Side-chain swaps in a minibinder against esterase TesA

Our target is the esterase TesA from Acidobacteriota: MLAALAGCGNPAPPAERRKAPPPAAETEAADNRPVIAAFGDSLTAGFGVDAGLSYPDFLQKQLDAGGYRYRVVNEGLSGDTSSGGVERVGAVLAGKPRIVILELGANDGLRGIPVMNTRRNLDLILEELRKAGVKVLLAGITLPRNYGPDYITQFDRIYPELARKHHVPLLPFLLEGVALHPDLMQKDGLHPLPQGNRIVAENVMEALRPLLEKQ

Our starting design is a minibinder of 90 residues: MTVSEYVNEVGDKILEEIEKSDDPDSEENREIAKRIEEIKEMADEEDPDIEEILERIEEILEEFGLSNNPEVSLLLRIMKIAVLYVLIEQ

Here is the predicted structure of the unmutated complex.
């Protein structure tokens, strides 16, 4: 540091010296790429995997490789429900996303929350996103079959019906090709391993493509 | 994705899972495979009857239970969700 500050002379904190026309490297201020907010629960947050190995992390890499200029912001919160999503949507919108990937409802289903409550909460979130002019991808969730066929049938219908109502694209099932594959899932059978998250990101990328703009 | 593309893609995965099962030639599995092929044919028609396709998927889920074949059950539910979404989007 002393050598960087002009060596032996005790340069008073030379803030002015550092204000000389700096190279572009000093303009690493805020990332100004349009934001994709991954708004979800533990499946979005990357529960149980190291940093950099969540599906939003792999999605960022796929977007970069495809030449898309977006920054993916992980707004996943482990354990979150659709009700928690209603409470958080304002904070997500404060980040001024261009696109939101909405992935909530799994914890509602696992807790047996009445389907109408989950539907109502997701509807409210989608309406707030619409009012803000945000493009949305709705990511569908389905439940293990041990919750009874009537509940599962009603729960599964939430996602296509809301996607229609709000005119947003639907990824029918986030964990397609991952769920029920032990080599892609953690031992809890609920959360993907990193290799599973890469496939989840592929599913999301394909469904997200109609909302993307190059540049 | 068109209904034809999605139904064929997921339908093929269902047929593959049946072939991997403990008894791919069981009466139940042969009937499910037959109905999946019929649904794929319906989806390939020039003007597919999306409501009928949805009904056929629901009949499989209801009639066969599929508790012993969780991957087929999951794939059928995914197909149902996608077909319902396509029906609404028309």
């Amino acid at each position: 540091m002393l050598a960087a500050l002009a060596g032996c002379g005790n340069p008073a904190p030379p803030a002015e010296r550092r204000k000389a026309p700096p190279p572009a490297a000093e303009t690493e201020a805020a990332d100004n790429r349009p934001v994709i907010a991954a708004f979800g629960d533990s499946l979005t947050a990357g529960f149980g995997v190291d940093a950099g190995l969540s599906y939003p992390d792999f999605l960022q890499k796929q977007l970069d490789a495809g030449g898309y200029r977006y920054r993916v912001v992980n707004e996943g919160l482990s354990g979150d429900t659709s009700s928690g999503g209603v409470e958080r949507v304002g904070a997500v919108l404060a980040g001024k996303p261009r696109i939101v990937i909405l992935e909530l409802g799994a914890n509602d289903g696992l807790r047996g929350i009445p389907v109408m409550n989950t539907r109502r909460n997701l509807d409210l979130i989608l309406e707030e996103l619409r009012k803000a002019g945000v493009k949305v991808l709705l990511a569908g969730i389905t439940l293990p079959r041990n919750y009874g066929p009537d509940y599962i049938t009603q729960f599964d219908r939430i996602y296509p019906e809301l996607a229609r109502k709000h005119h947003v694209p639907l990824l029918p099932f986030l964990l397609e090709g991952v769920a029920l594959h032990p080599d892609l899932m953690q031992k809890d059978g609920l959360h993907p391993l990193p290799q599973g998250n890469r496939i989840v990101a592929e599913n999301v990328m394909e469904a997200l493509r109609p909302l993307l703009e190059k540049q | 994705m068109t209904v034809s593309e999605y139904v064929n893609e997921v339908g093929d995965k269902i047929l593959e899972e049946i072939e991997k099962s403990d008894d791919p030639d069981s009466e139940e599995n042969r009937e499910i495979a037959k109905r999946i092929e019929e649904i794929k044919e319906m989806a390939d028609e020039e003007d597919p009857d999306i409501e009928e396709i949805l009904e056929r998927i629901e009949e499989i889920l209801e009639e066969f239970g599929l508790s012993n074949n969780p991957e087929v059950s999951l794939l059928l539910r995914i197909m149902k969700i996608a077909v319902l979404y396509v029906l609404i989007e028309q």

Every structure and binding outcome here comes from computational prediction, not from measurement.

The site spans helices and loops of the target. Its Pro160, Leu170, Pro172, Phe173 and Leu180 offer a nonpolar surface, with charged residues such as Arg145, Arg164 and Glu176 nearby. The binder lays its fourth helix along this surface, while Lys13, on its first helix, forms a salt bridge with target Glu176. We compare each variant with its parent, the best design so far, and swaps carry forward only when they improve on it.

We begin with Ile81Leu/Tyr85Val, which is predicted to underperform the parent by a wide margin. Both positions lie on the fourth helix. In the parent, Ile81 rests against target Asp156, Pro160 and Pro172, while Tyr85 covers target Pro160, Ala163 and Leu170 and hydrogen-bonds to the backbone of Val168. Valine has neither that reach nor a hydroxyl, but the variant has no reliable pose, and we cannot divide the blame between the swaps.

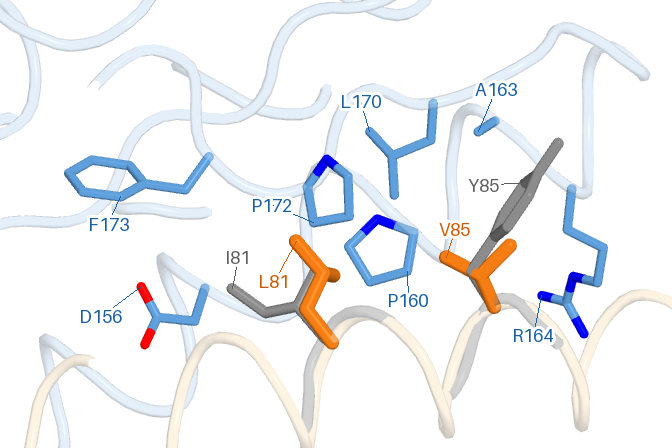
Ile81Leu/Tyr85Val is laid onto the parent's pose, with old side chains gray, new ones orange, and target residues, including Pro160, Leu170 and Pro172, blue. In every panel, a dashed line is a polar contact in that particular model; the text counts only contacts that most of the models share.

The Tyr85Lys variant is a far worse predicted binder than the parent. Lysine puts a flexible, charged chain where an aromatic ring meets mostly nonpolar target residues. Its placement is uncertain, but losing the ring's packing and the hydrogen bond to target Val168 is a plausible cause.

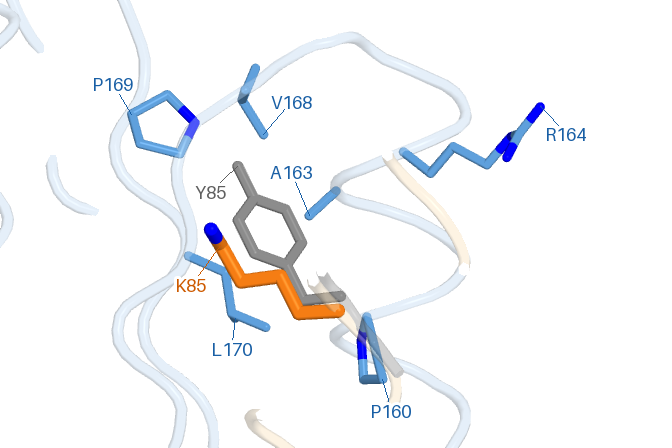
Tyr85Lys is shown with target Pro160, Ala163, Val168 and Leu170.

When Ile81Tyr is introduced into the parent, modelled binding declines sharply. No dependable complex emerges, so we can only infer that tyrosine is too bulky for the space isoleucine fills between target Pro160 and Pro172.

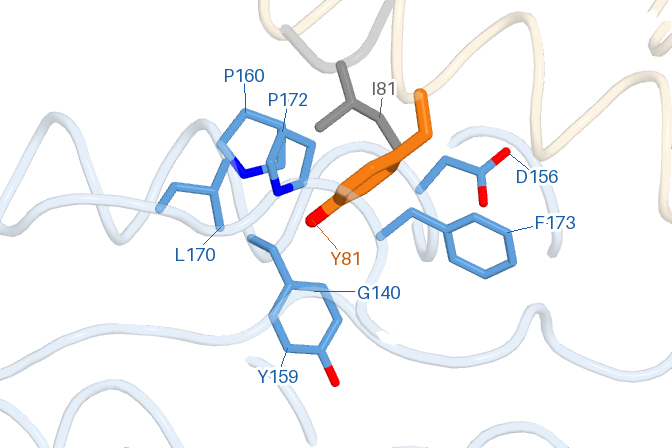
Ile81Tyr appears among target Asp156, Tyr159, Pro160 and Pro172.

The pair Leu74Ile/Glu89Trp stands far below the parent in the predictions. On the parent's fourth helix, Leu74 lies against target Phe173 and Leu180, whereas Glu89 makes no consistent contact. Branching nearer the backbone may spoil the fit at 74, or the large tryptophan may interfere. Without a trustworthy pose or separate swaps, the question stays open.

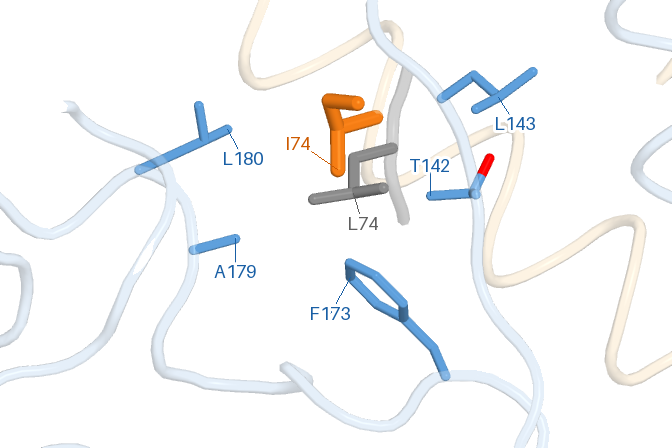
Leu74Ile is drawn beside target Thr142, Phe173 and Leu180.

Introduced into the binder, Pro70Tyr lowers the predicted affinity. Pro70, near the start of the fourth helix, only grazes target Arg145 and Leu180, while tyrosine settles against Pro144 and Arg145. Elsewhere, binder Tyr6 and Leu75 gain packing, but Ile78 loses touch with target Glu176, and binder Glu9 comes close to that same negative charge. These mixed changes do not clearly explain the decline.

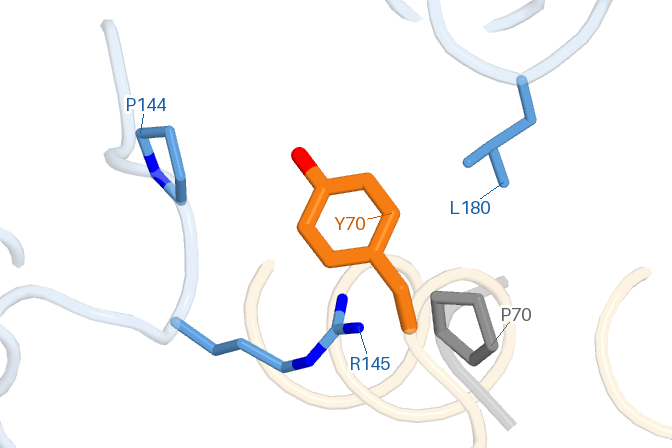
Pro70Tyr is shown with target Pro144, Arg145 and Leu180.

With Ile81Ala, the binder is computed to underperform the parent badly, and it cannot be placed with confidence. A methyl group probably leaves a gap against target Pro160 and Pro172. Since tyrosine also fares poorly here, the position seems to need a particular size and shape.

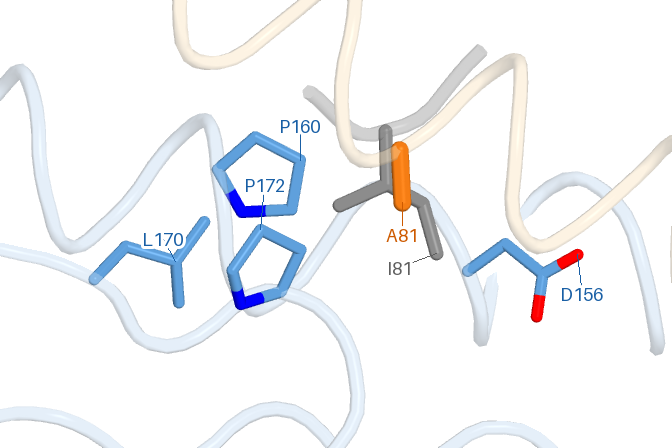
Ile81Ala appears with target Asp156, Pro160, Leu170 and Pro172.

The Arg77Gln variant is expected to be a much worse binder than the parent. From the fourth helix, Arg77 hydrogen-bonds to target Thr142 and the backbone of Leu143, and leans on Ile152. The variant's pose is unresolved, but the shorter, neutral glutamine probably cannot span these partners.

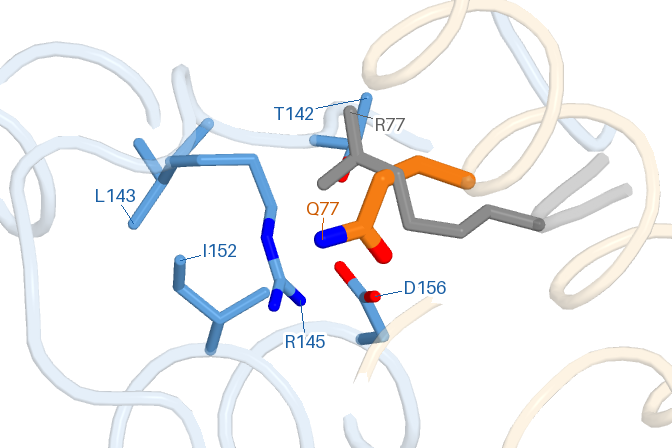
Arg77Gln is drawn with target Thr142, Leu143 and Ile152.

When Pro70Ser/Leu74Phe enters the parent, predicted binding declines. Serine removes proline's backbone constraint, and phenylalanine puts a larger, rigid group where leucine meets target Phe173 and Leu180. Either could matter, and there is no reliable pose to help us choose.

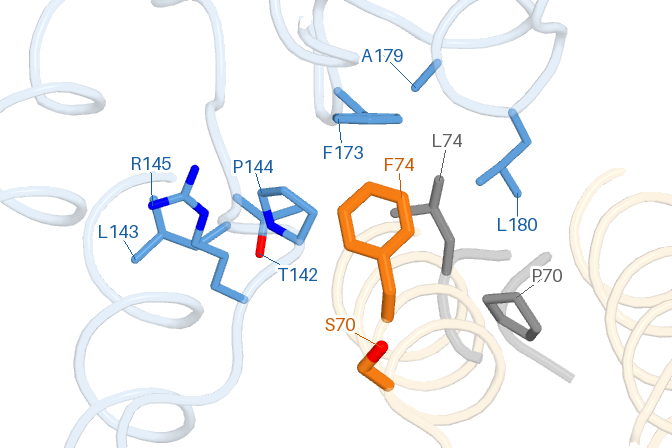
Pro70Ser/Leu74Phe is shown near target Arg145, Phe173 and Leu180.

The pair Val10Tyr/Ile88Leu stands far above the parent in the predictions. On the first helix, Val10 hardly reaches target Glu176, whereas tyrosine lies against it and makes a hydrogen bond. On the fourth, Leu88 keeps isoleucine's contacts with target Glu161 and Arg164. Binder Tyr6 and Ala82 also gain contact with target Pro172, although Ile78 leaves target Glu176 and binder Glu9 approaches it. The new hydrogen bond is an appealing explanation, but neither swap is tested alone. Both carry forward in the new parent.

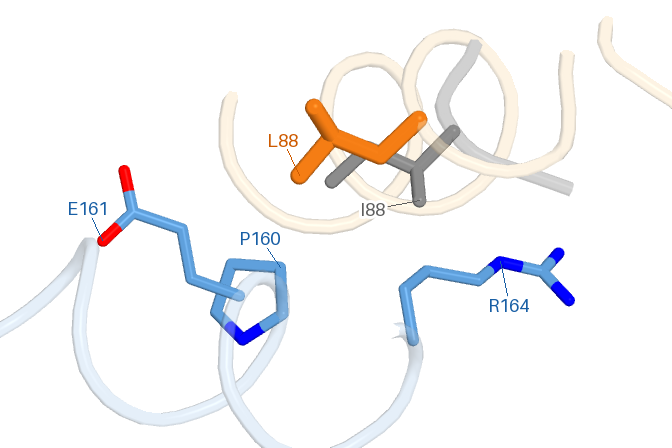
Ile88Leu appears with target Pro160, Glu161 and Arg164.

Introduced into this parent, Leu74Gln/Leu84Gln severely compromises the computed affinity. Gln74 still meets target Phe173 and Leu180, but brings a polar amide to them. Further along the fourth helix, Gln84 keeps leucine's contact with target Pro160 and loses Arg157. Binder Arg77 also loses its hydrogen bond to target Thr142, and binder Tyr6 and Ala82 part from Pro172, suggesting a wider loosening.

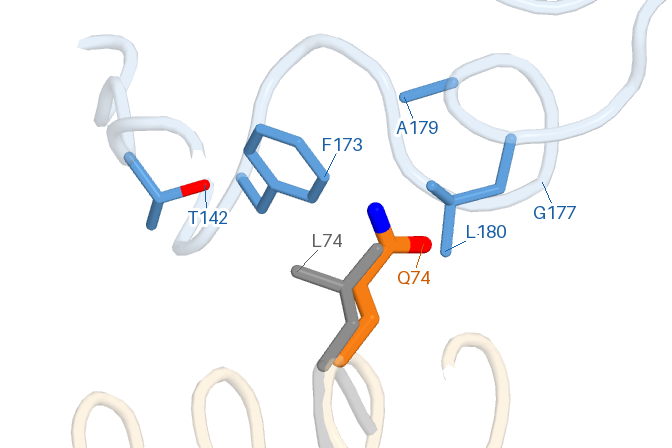
Leu74Gln, from the paired swap, is drawn with target Thr142, Phe173 and Leu180.

With Tyr85Leu, the binder is predicted to underperform the parent. Leucine still touches target Pro160 and Leu170, but gives up tyrosine's packing against Ala163, Arg164 and Pro169, along with its hydrogen bonds, including those to the backbone of Val168 and Leu170. Taken with the lysine result, this suggests that the site favors both the broad ring and its hydroxyl.

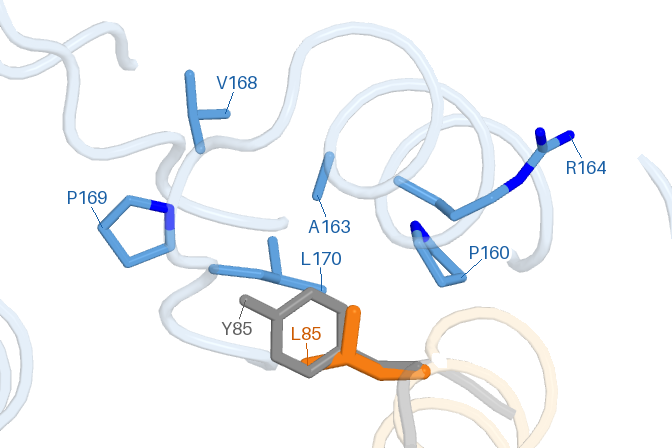
Tyr85Leu is shown with target Pro160, Arg164, Val168 and Leu170.

The Leu74Met variant is a worse modelled binder than the parent. Methionine retains target Phe173 and Leu180 and even reaches Thr142, so the contacts do not explain the result. One possibility is the cost of holding a more flexible chain still.

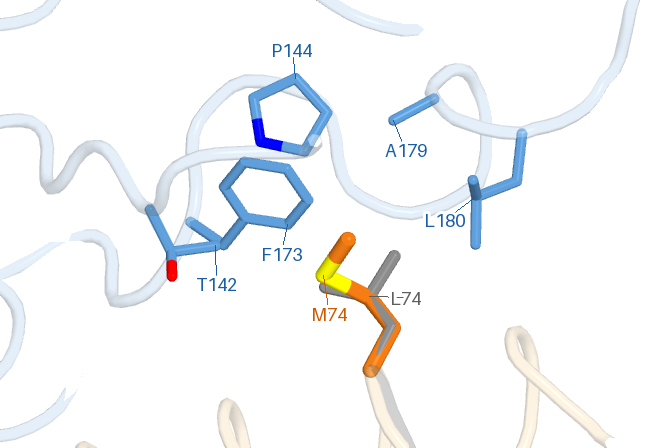
Leu74Met appears beside target Thr142, Phe173 and Leu180.

When Leu74Gln is introduced alone, predicted binding declines. Glutamine stays against target Phe173 and Leu180, and we again lose the hydrogen bond to target Thr142 and the packing of binder Tyr6 and Ala82 on Pro172. This swap is therefore enough to produce those changes. The drop is smaller than with Leu74Gln/Leu84Gln, which suggests that Leu84 makes its own contribution.

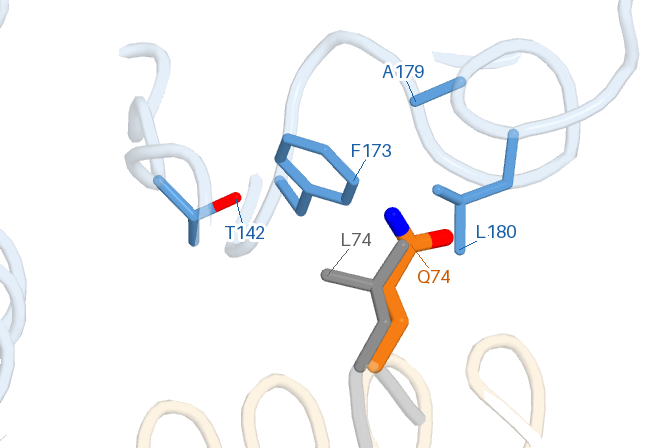
Leu74Gln is drawn with target Thr142, Phe173, Ala179 and Leu180.

Set against the parent, Ser73Glu comes out ahead in the predictions. At this fourth-helix position, serine and glutamate alike only brush target Arg145, while binder Leu66 gains contact with target Pro149 and binder Pro70 with Arg145. Attraction between opposite charges may help draw this end of the interface together, though no salt bridge appears in this variant. The swap carries forward.

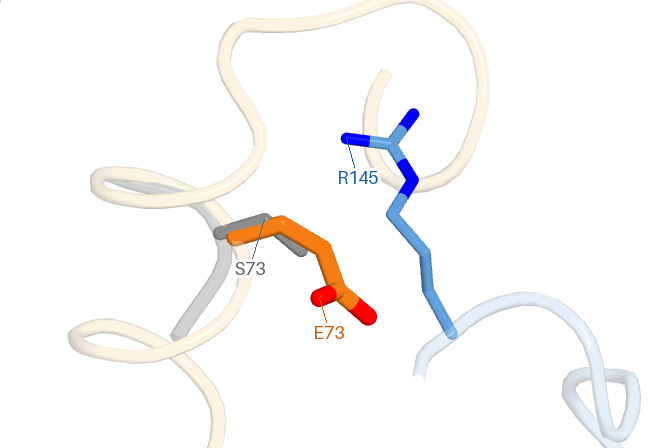
Ser73Glu is shown with target Arg145.

Introduced into the binder, Glu9Arg improves the predicted affinity. On the first helix, Glu9 holds a negative charge close to target Glu176. Arginine instead forms salt bridges with target Glu176 and Glu206, so the likely gain is a repulsion turned into an attraction. This variant becomes the parent.

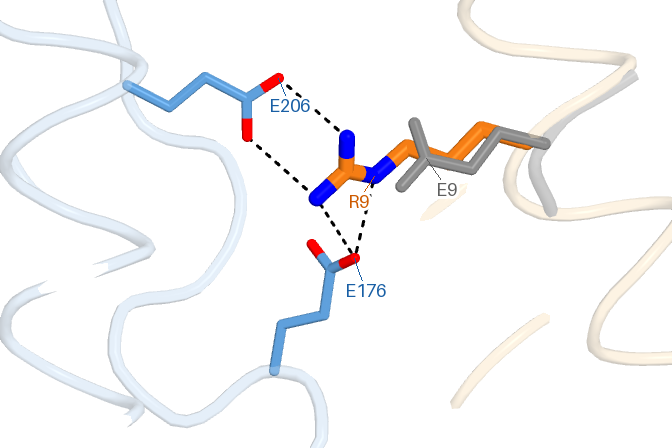
Glu9Arg appears with target Glu176 and Glu206.

With Arg77Ala, the binder is computed to underperform the parent. Alanine just skims target Asp156 and gives up the contacts with Thr142, Leu143 and Ile152. Backbone hydrogen bonds from binder Gly65, Leu66 and Asn68 to target Arg145 disappear too, so the long arginine may help hold the neighboring part of the interface in place.

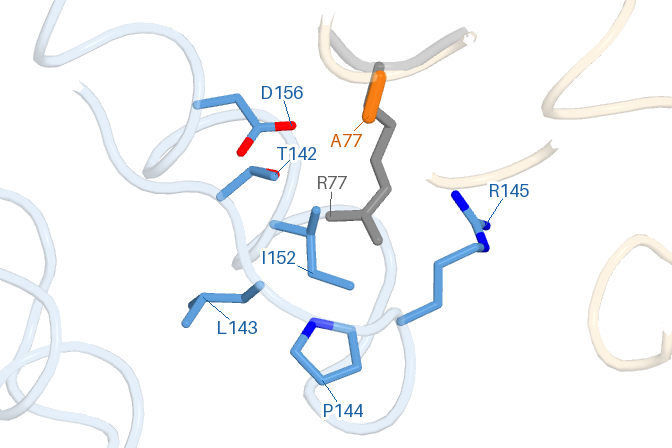
Arg77Ala is drawn with target Thr142, Leu143, Arg145, Ile152 and Asp156.

The Leu66Asp variant is predicted to be about as good a binder as the parent. This third-helix residue hydrogen-bonds to target Arg145 through its backbone before and after the swap, which may explain the tolerance. Binder Glu89 loses its packing against target Arg164 at no evident cost. The parent keeps Leu66.

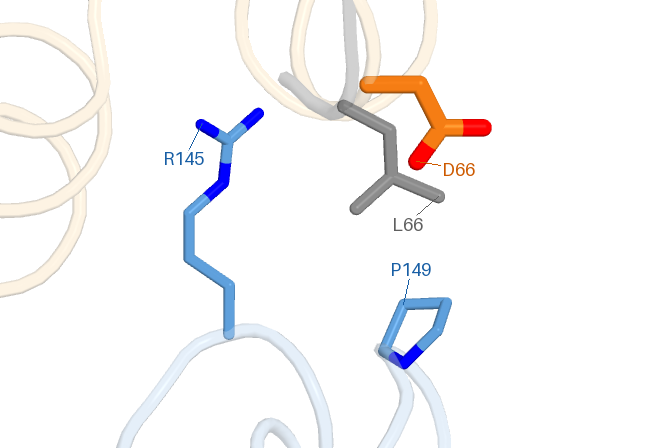
Leu66Asp is shown with target Arg145 and Pro149.

The best design overall carries Glu9Arg/Val10Tyr/Ser73Glu/Ile88Leu: MTVSEYVNRYGDKILEEIEKSDDPDSEENREIAKRIEEIKEMADEEDPDIEEILERIEEILEEFGLSNNPEVELLLRIMKIAVLYVLLEQ

It is predicted to bind far better than the start. Its interface is confidently modelled, and in this complex binder Glu73 does form a salt bridge with target Arg145.

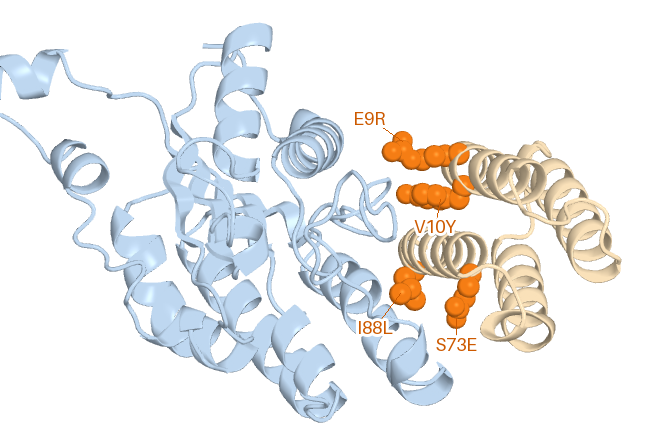
The whole final complex has the target in pale blue, the binder in pale orange, and side chains that differ from the start as orange spheres.

So what does this target want? The predictions favor a helix with closely fitted nonpolar side chains: leucine at 74 against target Phe173 and Leu180, isoleucine at 81 between Pro160 and Pro172, and probably leucine at 84. They favor tyrosine at 85 and arginine at 77, each combining packing with hydrogen bonds to the target's backbone. Around that core they favor complementary charge, with binder Arg9 facing target Glu176 and Glu206, and binder Glu73 facing target Arg145. Binder Tyr10 and Leu88 are supported as a pair.

The predictions argue against shortening Arg77, removing the ring at 85, making 81 much larger or smaller, putting tyrosine at 70, or leaving an acid at 9. They also argue against trading Leu74 for a polar or more flexible chain, even one that touches more of the target.